A glutamine stands out on the binding face of this anti-sigma factor antagonist from Micromonosporaceae, offering a long polar side chain from a helix lined mostly with small or hydrophobic residues. All structures and outcomes described here are model predictions, and none comes from an experiment.

Target sequence: MTLSITTSTLADGAVEVSPRGEIDVENAYEIREAVATQLSSGSPVRIELNMRHVTFIDSVGISALVAAFQLAGVSGVKLVVTRPSRFAHRQLWVTGLLGLFGNPQPFDEETVTA

Starting minibinder, 71 residues: SDEIRERFREDIQELFREIVERGGPLNAEEFEALVELLEAFLELDEDDDISDEQIERFERARDRLRELIRQ

That glutamine, target Q70, hydrogen bonds to the binder's backbone at I19 in helix 1 and G24 in the following loop. Binder helix 2 runs from target A67 past S63 and S59 to V94 and T95, while binder R9 and Q13 hydrogen bond to the target backbone at V94 and G96. Each trial makes replacements in the best binder so far, called the reference.

Trial 1 makes L26P in the loop, where the leucine rests against target A67. The variant ranks far worse. Proline still meets A67, but the backbone hydrogen bond from binder V35 to target S63 disappears, suggesting that a constrained loop shifts helix 2.

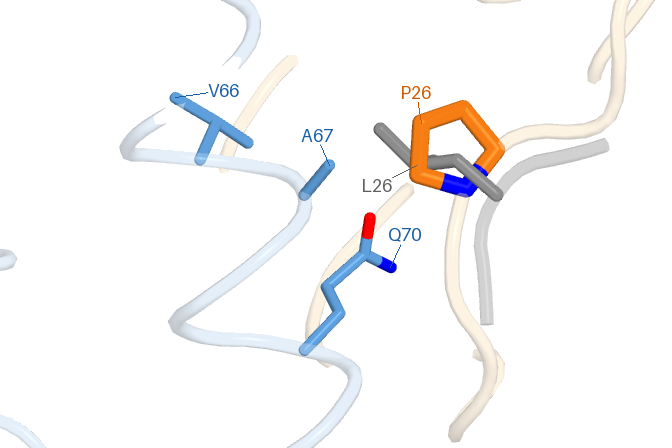
L26P beside target V66, A67 and Q70, with the old side chain gray, the new one orange and target residues blue. The close-ups each come from a single predicted structure, whose polar contacts are dashed; the description keeps to bonds found in a majority of the models.

In trial 2, L42P replaces a helix 2 leucine lying against target S59 and T95. It underperforms badly in silico. The binder can no longer be placed reliably, probably because proline both disrupts the helix and removes the leucine's packing.

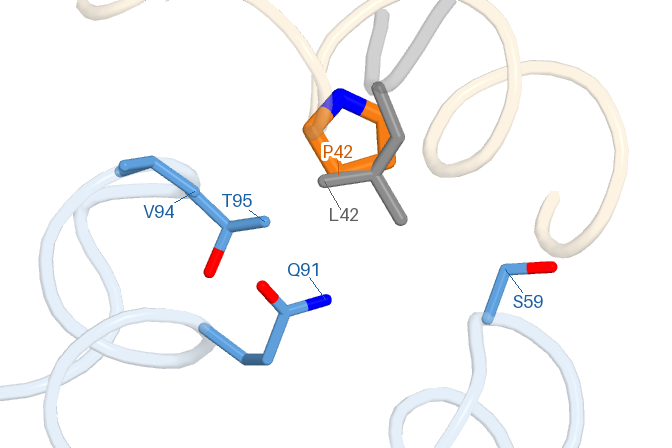
L42P with target S59, Q91, V94 and T95.

Binder F16, in helix 1, contacts target V66 and L97, and trial 3 tests F16R. This ranks far below the reference. No dependable binding arrangement emerges, and the likely cost is a charge pushed into a hydrophobic patch.

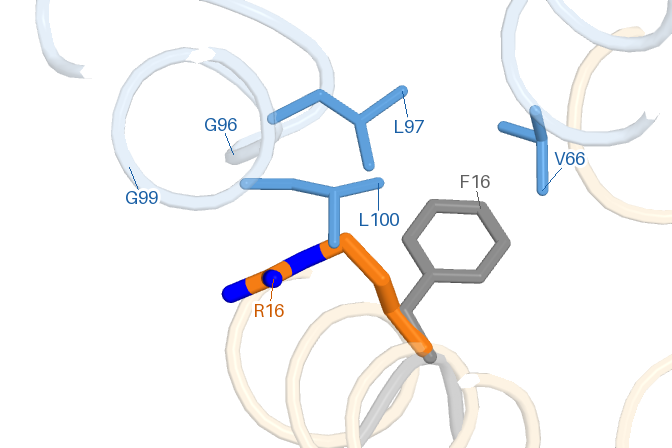
F16R, laid onto the reference pose, with target V66, G96, L97, G99 and L100.

Trial 4 returns to the leucine over target S59 and T95 with L42H. The result ranks far worse, and the binder's placement is uncertain. Histidine fits a helix more easily than proline, so the leucine's shape and hydrophobicity seem to matter in themselves.

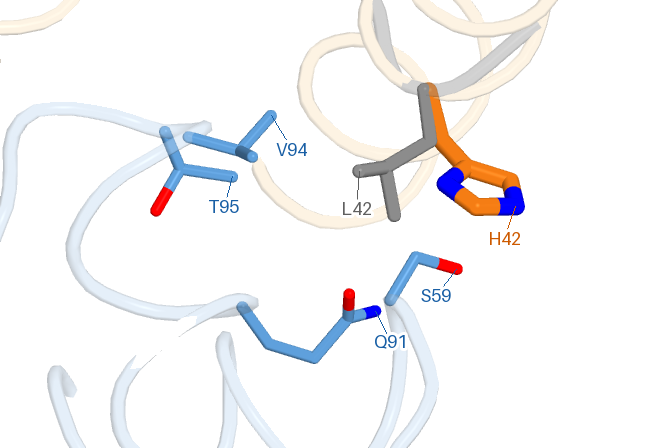
L42H, superposed on the reference pose, near target S59, Q91, V94 and T95.

F41Q, in trial 5, changes a helix 2 ring covering target V94 and T95. It underperforms in silico. Glutamine keeps those neighbours and hydrogen bonds to the V94 backbone, while binder R9 loses its own bond there. New packing by binder R9, I12 and L38, on target W93, T95 and L97 respectively, apparently cannot make up for the ring.

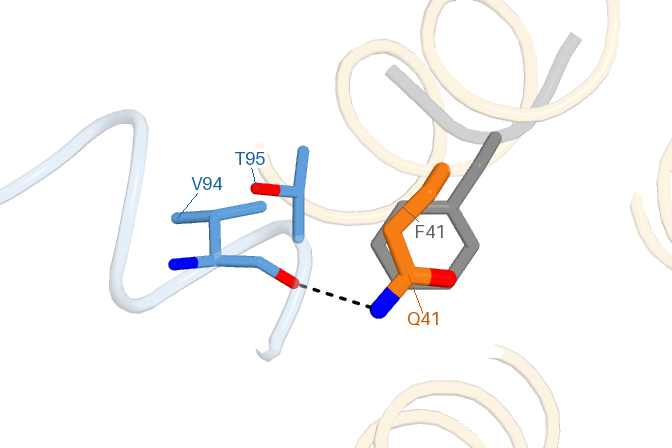
F41Q against target V94 and T95.

A turn further along, binder D45 leans on target V94, and trial 6 makes D45Q. The design ranks worse. Glutamine touches the same valine, so the contacts leave the drop unexplained.

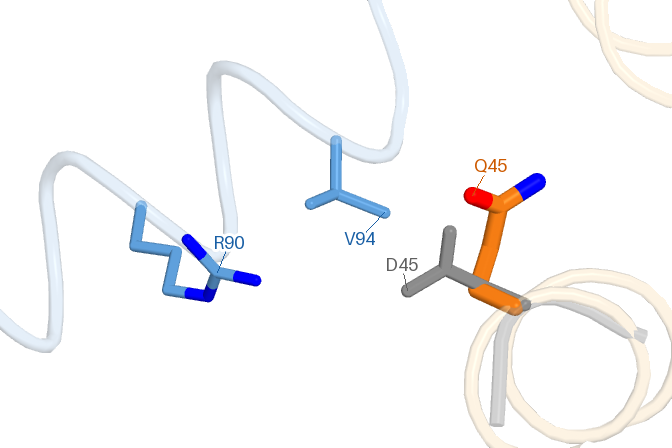
D45Q with target R90 and V94.

Trial 7 is V35I, at a helix 2 valine that meets target V60 and hydrogen bonds through its backbone to S63. It ranks far worse. Isoleucine retains V60 but loses the bond, and binder L38 now touches S63. The helices may approach too closely here to admit an extra carbon.

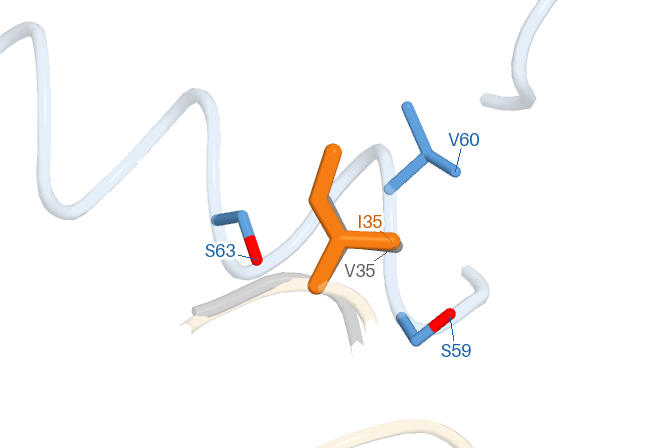
V35I facing target S59, V60 and S63.

Trial 8 combines G24F+P25M+L26E in the loop, where the glycine backbone bonds to target Q70, the proline grazes Q70 and V74, and the leucine covers A67. The set underperforms heavily in silico. F24 keeps the backbone bond and M25 skims Q70, but E26 finds no stable partner. Binder F31 also loses A67, and V35 its bond to S63. Removing the leucine is a plausible cause, though the replacements cannot be separated.

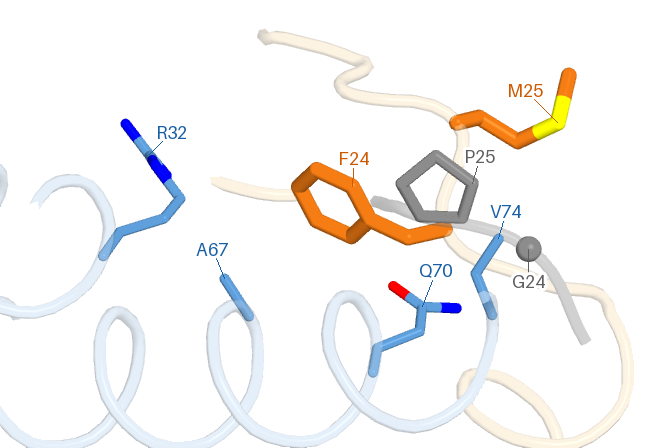
G24F and P25M with target R32, A67, Q70 and V74.

In trial 9, I12H+G24I+V35Q alters a helix 1 isoleucine brushing target T95, the glycine bonded to Q70, and the valine at V60 and S63. The variant ranks far worse and yields no trustworthy complex. Crowding at binder position 35 would agree with V35I, but any of the replacements could contribute.

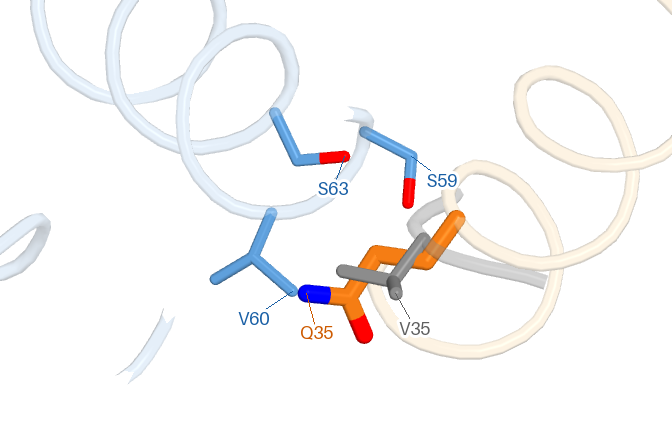
V35Q near target S59, V60 and S63.

Binder F31, early in helix 2, lies across target S63, A64 and A67. With F31I, trial 10 ranks far below the reference. Isoleucine only grazes target R32 and S63. These small target side chains probably form a shallow floor that takes a broad ring to cover.

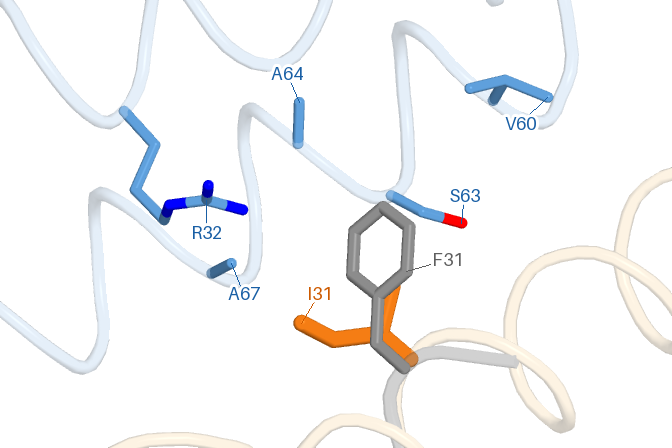
F31I with target R32, V60, S63, A64 and A67.

Trial 11 tries F31L over the same target residues, S63, A64 and A67. It too underperforms by a wide margin in silico. Leucine holds only A67, while binder R9 loses its packing on target G96, Q13 its bond to G96, and I19 its bond to Q70. Hydrophobicity alone seems insufficient, and the ring may help seat the whole binder.

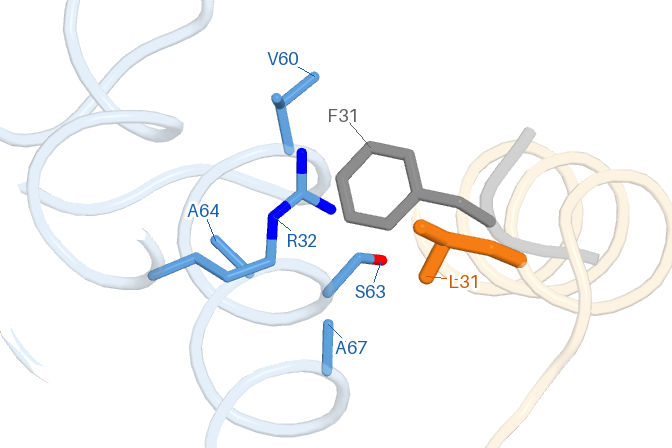
F31L among target R32, V60, S63, A64 and A67.

Trial 12 makes N27S at a loop residue with no lasting target contact. The design ranks better and becomes the reference. Serine also stays off the target, but neighbouring binder L26 gains contact with target Q70. Serine often caps the start of a helix, so it may settle the junction between the loop and helix 2.

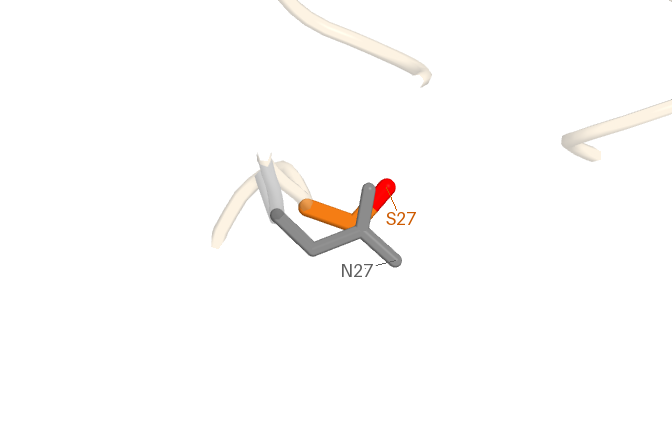
N27S, with no target residue close enough to draw.

F31N+L34K+L42V, in trial 13, changes the ring over target S63, A64 and A67, the leucine on S63 and V66, and the leucine on T95. This ranks far worse. The binder has no well-defined placement, presumably because so much of the hydrophobic face of helix 2 changes at once.

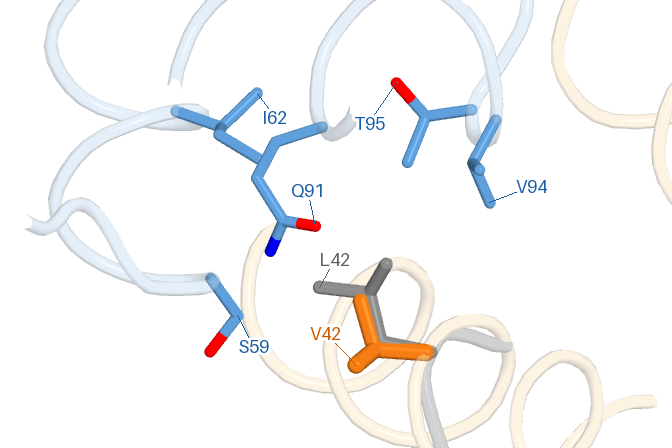
L42V, laid onto the reference pose, with target S59, I62, Q91, V94 and T95.

Trial 14 tests I19Y, where the isoleucine engages target Q70 through both packing and a backbone hydrogen bond. The variant strongly underperforms in silico. Tyrosine still touches Q70, but the bonds from binder positions 19 and 24 are lost, as is one between binder E39 and target S59. The bulky ring may push the partners out of register.

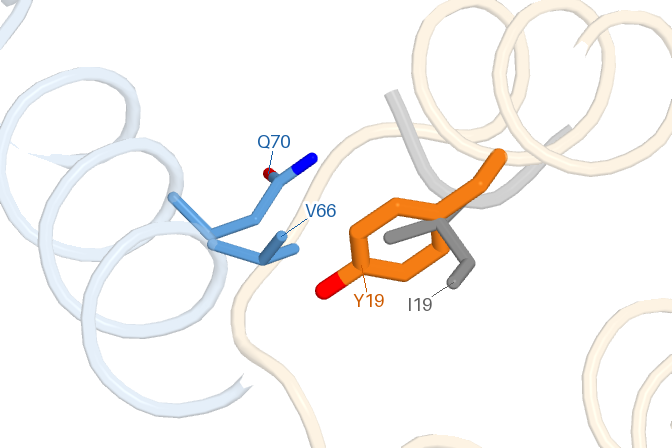
I19Y beside target V66 and Q70.

Next door, binder V20 makes only glancing contact with target F69, Q70 and L100 in the reference, and trial 15 introduces V20P. It ranks far worse. Proline still brushes F69 and Q70, and binder L38 picks up S63, but Q70 loses its bond to binder I19 and its contact with L26. Distortion of helix 1 is the likely reason.

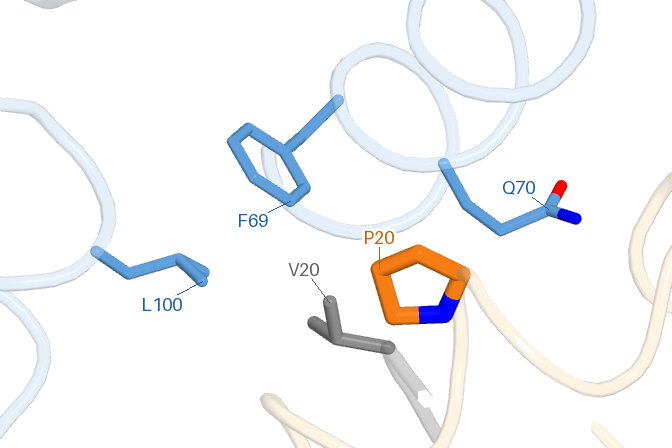
V20P with target F69, Q70 and L100.

Trial 16 makes I19L, again at the residue that lies against target Q70 and bonds to it. This outperforms the reference in silico and is carried forward. Leucine preserves the backbone bond, though the packing on Q70 goes. No new contact explains the gain, which might reflect leucine's greater preference for helices.

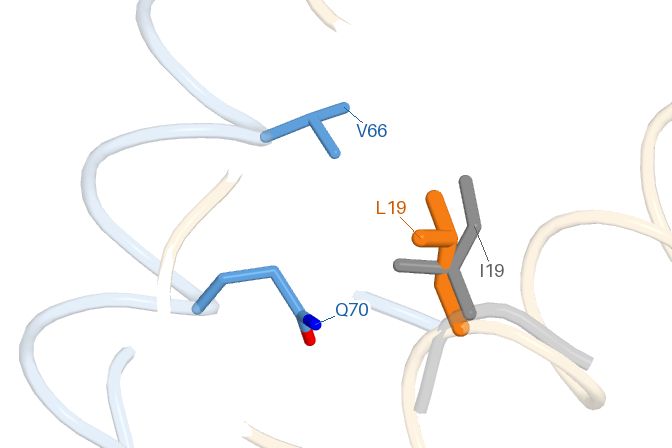
I19L near target V66 and Q70.

Trial 17 joins F16V+P25E+D45N, replacing the ring on target V66 and L97, the proline skimming Q70 and V74, and the aspartate on V94. The combination ranks better and takes over as the reference. Binder V16 sits against target L97 and L100, E25 forms a salt bridge with target R32 and touches L71, and N45 stays on V94. Binder R9 adds contact with T95. The salt bridge is an appealing explanation, but no variant isolates it.

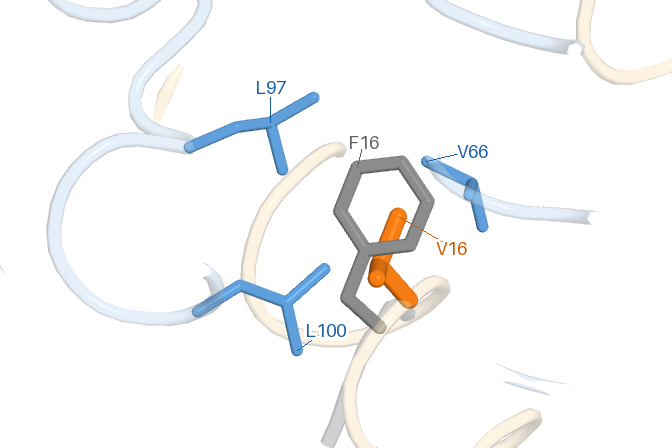
F16V with target V66, L97 and L100.

In trial 18, L26K replaces the loop leucine that now spans target A67 and Q70. The design underperforms in silico. Lysine keeps Q70 but leaves A67, and the backbone bonds from binder G24 to Q70 and V35 to S63 vanish. Binder F31 gains a backbone bond to S63, and V16 trades target L100 for V66. As earlier replacements here suggest, a leucine on A67 seems to keep the loop and helix 2 aligned.

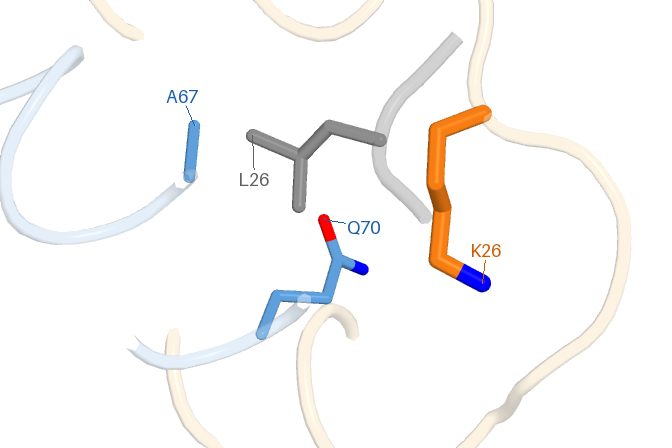
L26K beside target A67 and Q70.

The best design is that of trial 17, carrying F16V+I19L+P25E+N27S+D45N. It ranks far better than the start, and its interface is predicted with confidence.

Final sequence: SDEIRERFREDIQELVRELVERGGELSAEEFEALVELLEAFLELNEDDDISDEQIERFERARDRLRELIRQ

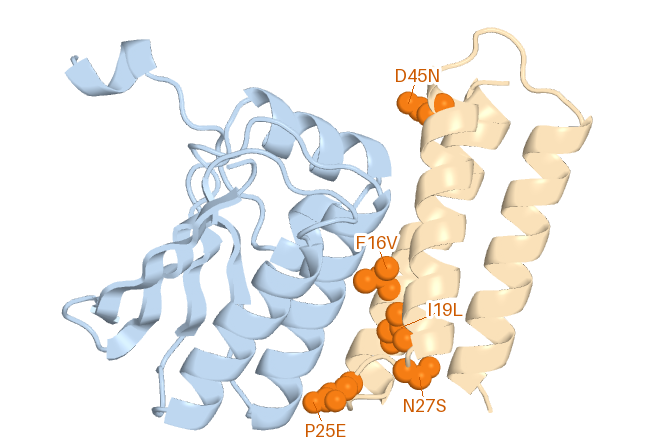
The whole final complex, with the target pale blue, the binder pale orange and side chains that differ from the start as orange spheres.

The predictions favor a binder with a closely fitted hydrophobic face on helix 2. That means phenylalanine at 31 over target S63, A64 and A67, a compact valine at 35 against V60, phenylalanine at 41 on V94 and T95, and leucine at 42 on S59 and T95. Binder L34 and L38 complete this face, and R9, Q13 and E39 supply hydrogen bonds, though none of these is tested alone.

Around target Q70, the predictions favor intact backbone hydrogen bonds from binder positions 19 and 24, with leucines at 19 and 26 and serine at 27. Valine at 16, glutamate at 25 facing target R32, and asparagine at 45 are favored as a set. They disfavor proline in the contacting helices or at 26, extra bulk at 19 or 35, aliphatic substitutes for the ring at 31, glutamine at 45, and charged or polar side chains at the hydrophobic positions 16, 26, 41 and 42.